Student: The surface this nanobody covers is a patch of helices and neighbouring loops on a multidrug transporter from Collinsella.

The target sequence is: MRDVAESDWKLFKKMLPQWQERYMEKLIGRYVEMLNGDSEASSRFWALEERINRDKLSSGVLVNDLRRSTMHREIANLLIDSVITLDDLDGFTEDIKSYAQHWTGQ

The starting binder is: EVQLVESGGGVVQPGGSLRLSCAASGFTISDNNMYWYRQAAGIERELIAAIKASGRIGYVDSVKGRFTISRDNSENTMYLQMNSLRAEDTGLYYCATLAGIGSGSYKEYWGQGTLVTVSS

Predicted complex (target, then binder):
């Protein structure tokens, strides 16, 4: 079925950890803002725990079942979660760029 | 035990509408990433819509503007409202999720599919 190019697969495996680190830096900043908020300490504590439990399901934190055959789905997830934009795909082939353009995250 | 059951498929004329349901059990639908896939005859399943635990929603452009994904937490059910249906929308529609199984591990769960036929 739909195979991605070897170059795209290699580049994806190289870039994914870097994109995830960038995304998690944003998450850390948001957690700091939450913890510095004006609500009661107990409310901030439990809100943080709930927020982390949701965020760990983002493709910016965790990608399960990462294989060459699931790469297209994971690119869609990354776009939906705003972990990447189309500009992040500059080094990929037109096959990958064309696929990504079909997803907007809106 | 995690289960997903799709319903609402049927035969409809081009331009018509259908609403698909994905009833979930064994997990809370709003705490998980939920997906709709479509499979035309002789083709592998394709992702067409997602609603993420965060509430983010995405569509592939071939359905964007015509299909709407949503969920009802009180019924633990996801929906796909399909409007302006076209012959090329014909296929089996599946819902899917990644749900945790402990120790940081996740597993894909799929429903059995519901058939949508758009015929002129």
């Amino acid at each position: 079925m739909r195979d991605v190019a070897e170059s795209d697969w290699k580049l994806f495996k190289k870039m994914l950890p870097q994109w995830q680190e960038r995304y998690m830096e944003k998450l850390i900043g948001r957690y700091v803002e939450m913890l510095n908020g004006d609500s009661e300490a107990s409310s901030r504590f439990w809100a943080l725990e709930e927020r982390i439990n949701r965020d760990k399901l983002s493709s910016g934190v965790l990608v399960n079942d990462l294989r060459r055959s699931t790469m297209h789905r994971e690119i869609a997830n990354l776009l939906i979660d705003s972990v990447i934009t189309l500009d992040d795909l500059d080094g990929f082939t037109e096959d990958i760029k064309s696929y990504a353009q079909h997803w907007t995250g809106q | 035990e995690v289960q997903l059951v799709e319903s609402g498929g049927g035969v409809v004329q081009p331009g018509g509408s259908l609403r698909l349901s994905c009833a979930a059990s064994g997990f809370t639908i709003s705490d998980n990433n939920m997906y709709w896939y479509r499979q035309a005859a002789g083709i592998e399943r394709e992702l067409i819509a997602a609603i993420k635990a965060s509430g983010r929603i995405g569509y592939v452009d071939s359905v964007k503007g015509r299909f709407t994904i949503s969920r009802d937490n009180s019924e633990n059910t996801m929906y796909l409202q399909m409007n302006s249906l076209r012959a090329e929308d014909t296929g089996l529609y599946y819902c899917a999720t990644l749900a945790g199984i402990g120790s940081g591990s996740y597993k894909e769960y799929w429903g059995q599919g519901t058939l949508v036929t758009v015929s002129s």

How should I read the comparisons?

Tutor: Every structure and binding effect here is computed, and none is measured. Numbering runs sequentially along each chain, without an antibody scheme. Mutations are always in the binder, and each design is built from, and compared with, the best design so far.

Student: What happens with asparagine in place of Arg56 and alanine in place of Glu108?

Tutor: Arg56, in CDR2, lies against the target's Ile80 and Asp81 and hydrogen-bonds to Ser82. Glu108, in CDR3, forms a salt bridge with target Arg73, though it sits near the like charge of Asp65. Predicted binding is far weaker, and the binder cannot be placed reliably. Losing either charged side chain could be responsible.

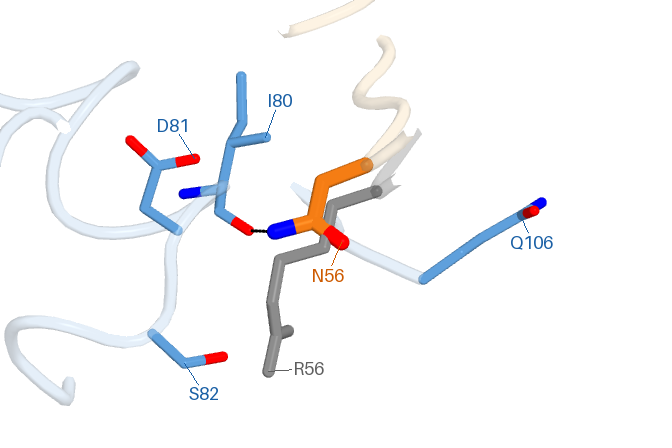
Asparagine (orange) in place of Arg56 (gray), with target Ile80, Asp81, Ser82 and Gln106 in blue. The close-ups each come from a single predicted structure, whose polar contacts are dashed; the discussion ignores those that don't recur across predictions.

Student: And threonine in place of Lys52?

Tutor: This CDR2 lysine hydrogen-bonds to the target's Asn77, touches Ile80 and forms a salt bridge with Asp81. The design is a better predicted binder and becomes the best design so far. Thr52 rests against Ile80 and Asp81 and hydrogen-bonds to the latter, as binder Ser54 now does too, while contacts with target Met1 and Leu62 drop away. A shorter side chain may let the loop settle closer, repaying the lost salt bridge.

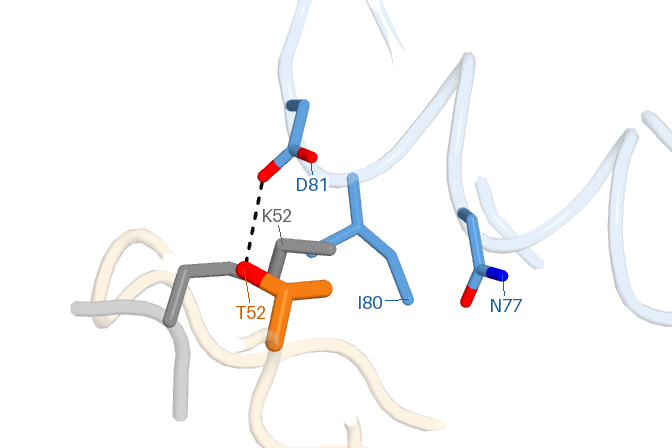
Threonine in place of Lys52, with target Asn77, Ile80 and Asp81.

Student: What about serine in place of that Thr52?

Tutor: Threonine supplies both packing against the target's Ile80 and Asp81 and the hydrogen bond to Asp81. Serine is far inferior by the score, so threonine stays. No dependable binding arrangement emerges. Since serine keeps the hydroxyl, threonine's methyl group probably matters, by filling space or holding the hydroxyl in position.

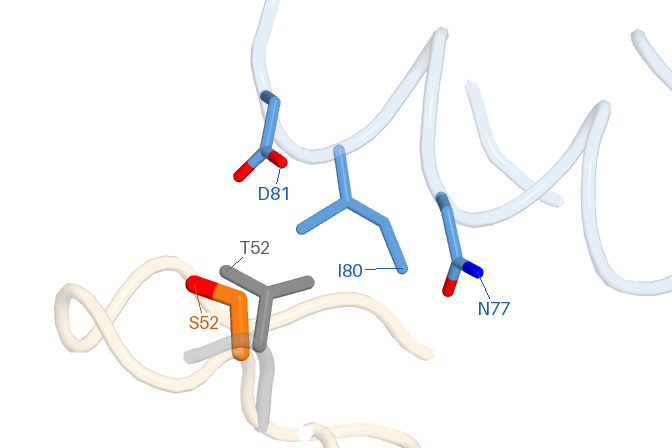
Serine in place of Thr52, overlaid on the earlier pose, with target Asn77, Ile80 and Asp81.

Student: How does isoleucine in place of Tyr35 fare?

Tutor: Tyr35, in CDR1, leans on the target's Arg73 and Asn77 and hydrogen-bonds to Asn77. The predicted effect is strongly negative, leaving the binder's position uncertain. Isoleucine is hydrophobic but has neither a flat ring nor a hydrogen-bonding group, which this polar spot seems to need.

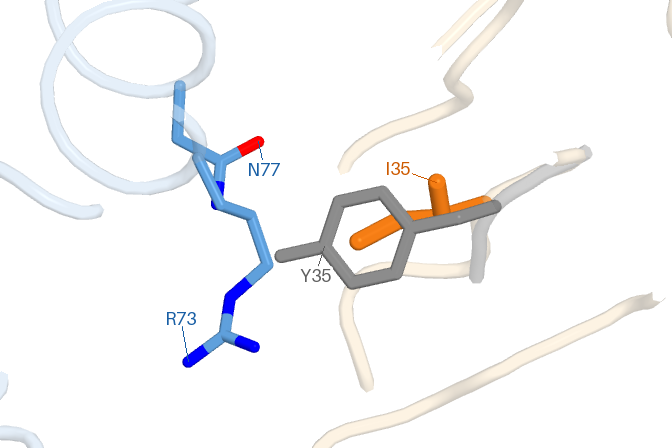
Isoleucine in place of Tyr35, with target Arg73 and Asn77.

Student: What does arginine in place of Asn33 do?

Tutor: In the best design so far, this CDR1 asparagine only grazes target Asn77. The mutation is predicted to be very harmful. Arg33 reaches Asn77 and forms a salt bridge with target Asp81, but binder Thr52 loses its hold on Ile80 and Asp81. The arginine appears to compete for that site, so a new salt bridge can cost more than it brings.

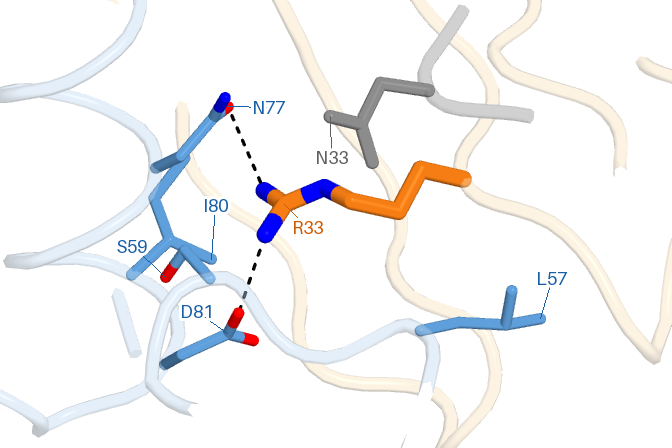
Arginine in place of Asn33, with target Leu57, Ser59, Asn77, Ile80 and Asp81.

Student: And leucine in place of Asn33, together with leucine in place of Ala53?

Tutor: Asn33 has that light contact with target Asn77, and Ala53, in CDR2, just brushes target Leu57. Predicted binding is about the same, and neither mutation is kept. Leu33 meets the target's Asn64 and Leu53 sits against Leu57, but binder Tyr35 loses its packing on Asn77, among other shifts. The gains and losses may cancel.

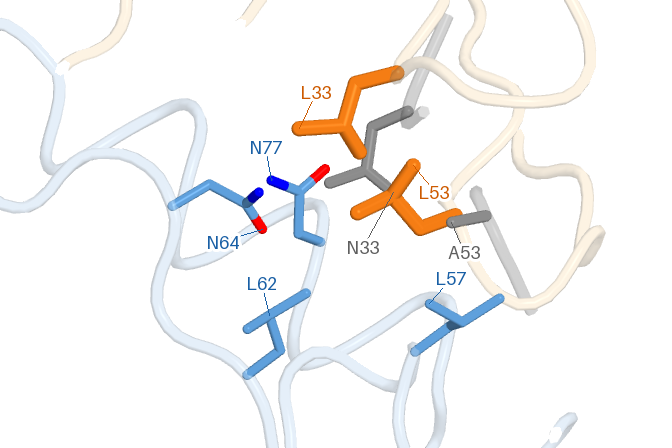
Leucines in place of Asn33 and Ala53, with target Leu57, Leu62, Asn64 and Asn77.

Student: What about glutamine in place of Glu108?

Tutor: The glutamate pairs with the target's Arg73. This design is a much poorer predicted binder, with no trustworthy placement. Glutamine has nearly the same shape but is neutral, which points to the negative charge as the important feature.

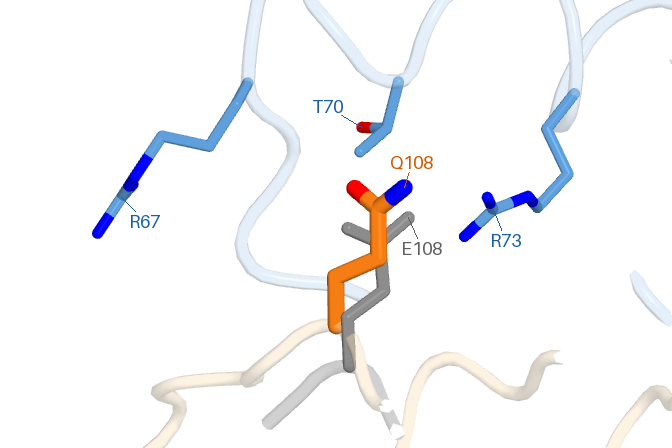
Glutamine in place of Glu108, with target Arg67, Thr70 and Arg73.

Student: How about valine in place of Leu98?

Tutor: Leu98, in CDR3, contacts the target's loop residues Asn64 and Asp65. Predicted binding is stronger, so Val98 joins Thr52 in the best design so far. Valine touches only Asp65, and elsewhere binder Asp61 gains a hydrogen bond to target His102. The smaller side chain may ease the binder's seating, though the local contacts alone do not explain the gain.

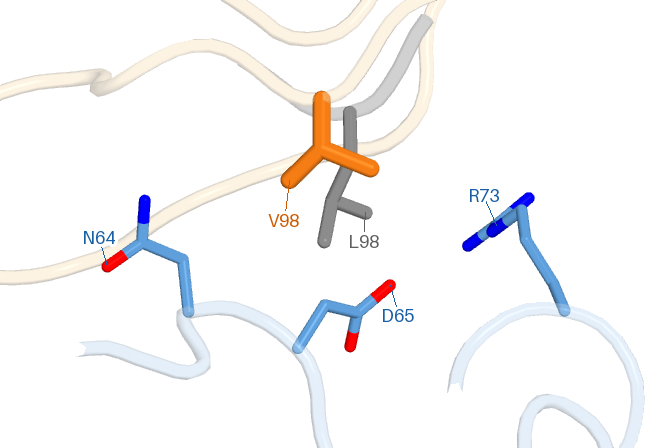
Valine in place of Leu98, with target Asn64, Asp65 and Arg73.

Student: What comes of serine in place of Arg56 with tyrosine in place of Gly58?

Tutor: Both are in CDR2. Arg56 lies along the target's Ile80 and Asp81, hydrogen-bonding to Ser82 and the Ile80 backbone, while Gly58 is just within reach of target Ile80 and Trp103. The pair is far inferior by the score and gives no reliable complex. Serine may give up too much contact, or tyrosine may not fit where glycine does; the two cannot be separated here.

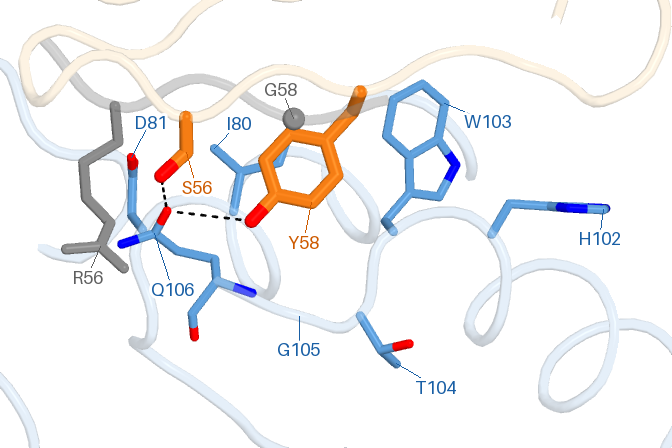
Serine in place of Arg56 and tyrosine in place of Gly58, with target residues including Ile80, Asp81 and Trp103.

Student: And lysine in place of Gly100?

Tutor: This CDR3 glycine makes no lasting contact with the target. The mutation is predicted to be harmless, but brings no advantage and is not carried forward. Lysine finds no steady partner either, which probably explains the tolerance. A salt bridge appears between binder Asp31 and target Arg54, without evident benefit.

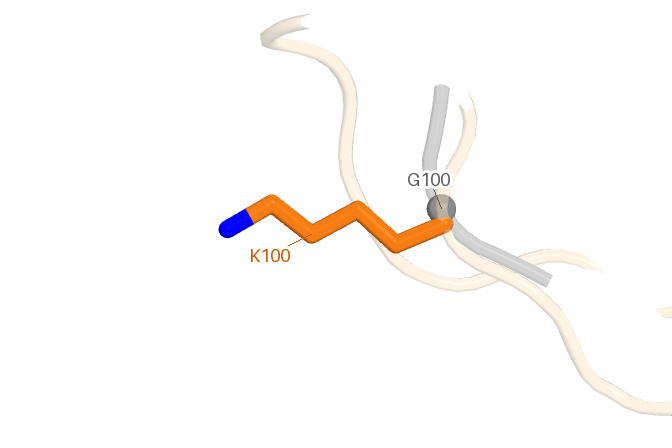
Lysine in place of Gly100, with no target residue near enough to draw.

Student: What happens with alanine in place of Tyr35?

Tutor: The tyrosine still lies against target Arg73 and Asn77, with its hydrogen bond to Asn77. Predicted binding is much weaker. Alanine loses touch with the target and the binder shifts: its Tyr37 moves against Arg73, while its Val60, Asp61 and Val98 lose contacts with target Trp103, His102 and Asp65, respectively. The ring thus seems to position the whole interface.

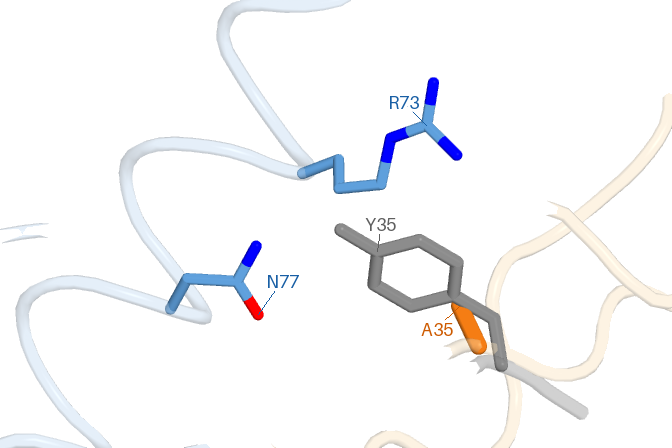
Alanine in place of Tyr35, with target Arg73 and Asn77.

Student: And aspartate in place of Tyr59?

Tutor: Tyr59, in CDR2, only skims the target's His102 and Trp103. The predicted effect is neutral, and tyrosine is retained. Aspartate skims the same residues, suggesting that this side chain contributes little to the interface.

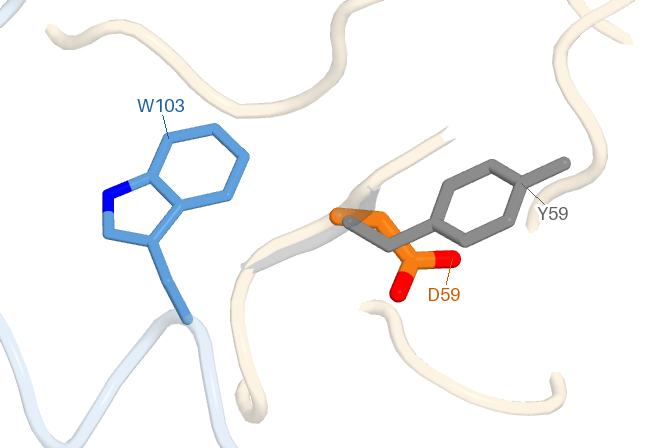
Aspartate in place of Tyr59, with target Trp103.

Student: What does alanine in place of Glu108 do on its own?

Tutor: Glu108 now forms salt bridges with both Arg67 and Arg73 of the target, with Asp65 nearby. Alanine is predicted to be very harmful, and the docking becomes uncertain. Any relief of repulsion from Asp65 apparently falls well short of replacing the salt bridges. This mutation could account for the first design's result, so that design says little about Arg56.

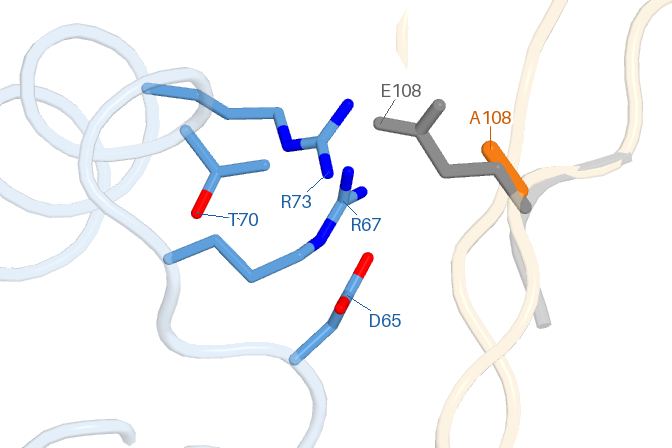
Alanine in place of Glu108, overlaid on the earlier pose, with target Asp65, Arg67, Thr70 and Arg73.

Student: What about threonine in place of Ile57 plus aspartate in place of Ile101?

Tutor: Ile57, in CDR2, lightly touches target Ile80, and Ile101, in CDR3, has no steady target partner. The design is superior by the score, so both mutations enter the best design so far. Thr57 brushes the target's Ile80 and Gln106, and Asp101 remains out of contact. In the framework, binder Lys64 gains hydrogen bonds to the backbone of target His102 and Thr104, and binder Asp61 trades one backbone hydrogen bond with His102 for another. The benefit may be indirect, and neither mutation can be credited alone.

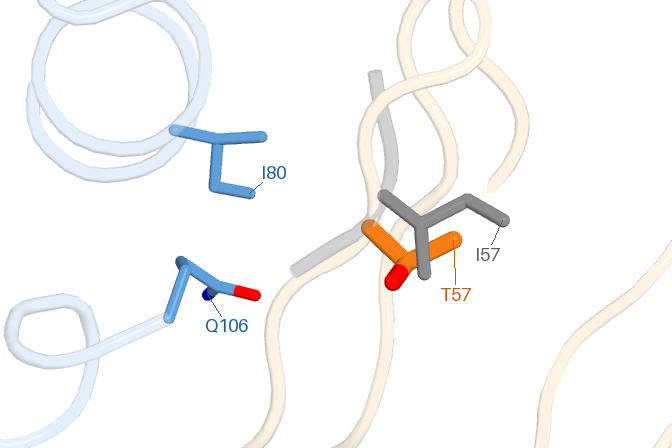
Threonine in place of Ile57, with target Ile80 and Gln106.

Student: How does valine in place of Asn33 fare?

Tutor: Asn33 now makes faint contact with the target's Ser59 and Asn77. Valine gives a poorer predicted binder. It still grazes Asn77, but binder Asp61 loses its backbone hydrogen bond to target His102. Asparagine may help shape the surrounding loops, though its sparse contacts leave the cause unclear.

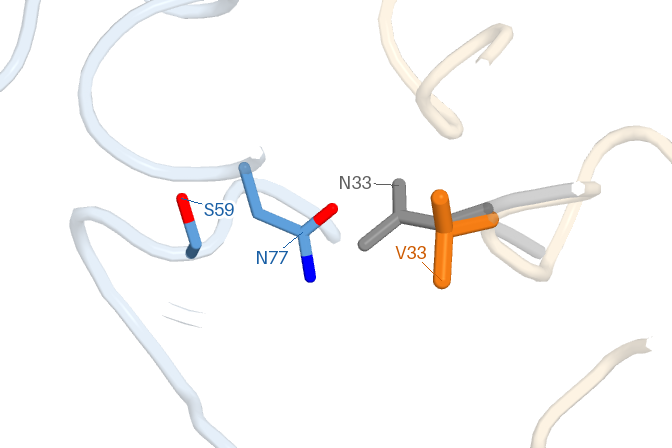
Valine in place of Asn33, with target Ser59 and Asn77.

Student: And tryptophan in place of Tyr35?

Tutor: Tyrosine has its usual packing against target Arg73 and Asn77 and its hydrogen bond to Asn77. Predicted binding is weaker, though the drop is smaller than with isoleucine or alanine. Tryptophan keeps both kinds of contact, and binder Thr52 now touches Asn77 too. A hydrogen-bonding aromatic seems to do part of the job, with the larger ring perhaps fitting less well.

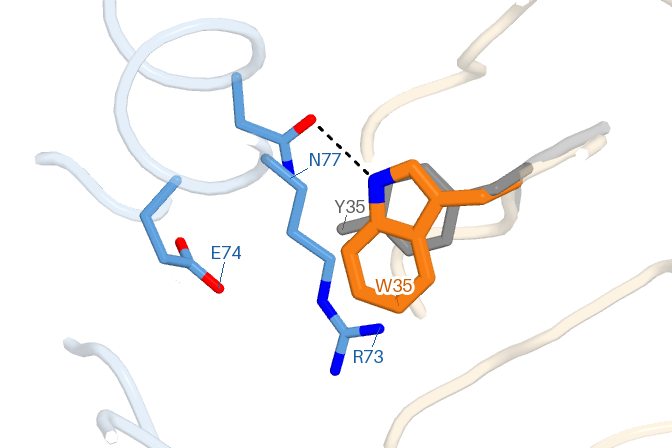
Tryptophan in place of Tyr35, with target Arg73, Glu74 and Asn77.

Student: What about tryptophan in place of Glu108?

Tutor: The glutamate bridges the target's Arg67 and Arg73. The predicted effect is strongly negative, with no convincing bound arrangement. Tryptophan can stack against arginine, but here it seems no more able than alanine or glutamine to stand in for the charge.

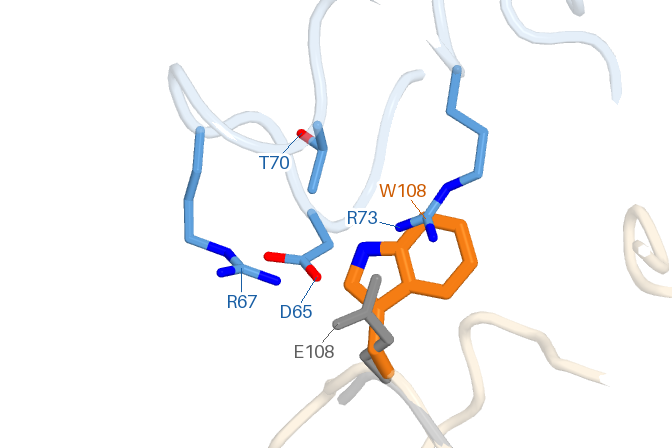
Tryptophan in place of Glu108, overlaid on the earlier pose, with target Asp65, Arg67, Thr70 and Arg73.

Student: Which design ranks highest overall?

Tutor: The one with threonine in place of both Lys52 and Ile57, valine in place of Leu98 and aspartate in place of Ile101. It is a far better predicted binder than the start, and its interface is modelled with confidence.

Its sequence is: EVQLVESGGGVVQPGGSLRLSCAASGFTISDNNMYWYRQAAGIERELIAAITASGRTGYVDSVKGRFTISRDNSENTMYLQMNSLRAEDTGLYYCATVAGDGSGSYKEYWGQGTLVTVSS

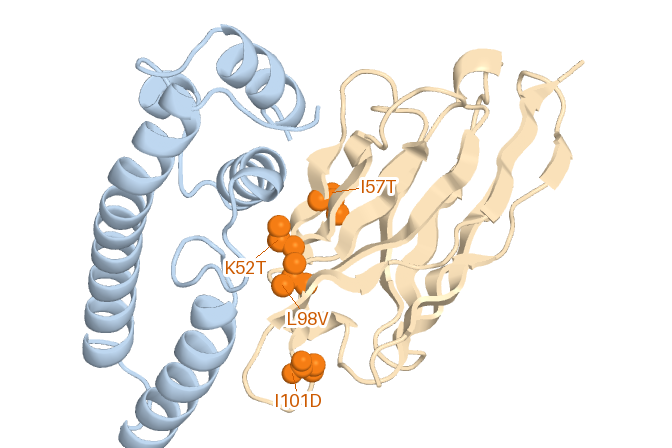
The whole final complex, with the target pale blue, the binder pale orange and side chains that differ from the start as orange spheres.

Student: So what does this target want from a binder?

Tutor: The predictions favor three anchors: a negative charge at binder position 108, facing target Arg67 and Arg73; tyrosine at 35, offering a ring and a hydroxyl to target Arg73 and Asn77; and threonine at 52, combining compact packing with a hydrogen bond at target Ile80 and Asp81. They also prefer valine to leucine at 98, and polar Thr57 and Asp101, as a pair, to the isoleucines. Binder Val60, Asp61 and Lys64 cover the target from His102 to Thr104, and binder Arg56 looks worth keeping, although none of these is changed alone.

They disfavor neutral residues at 108, a nonaromatic residue or larger ring at 35, serine or lysine at 52, and arginine or valine at 33. Binder positions 59 and 100, with little or no target contact, appear to leave room for variation.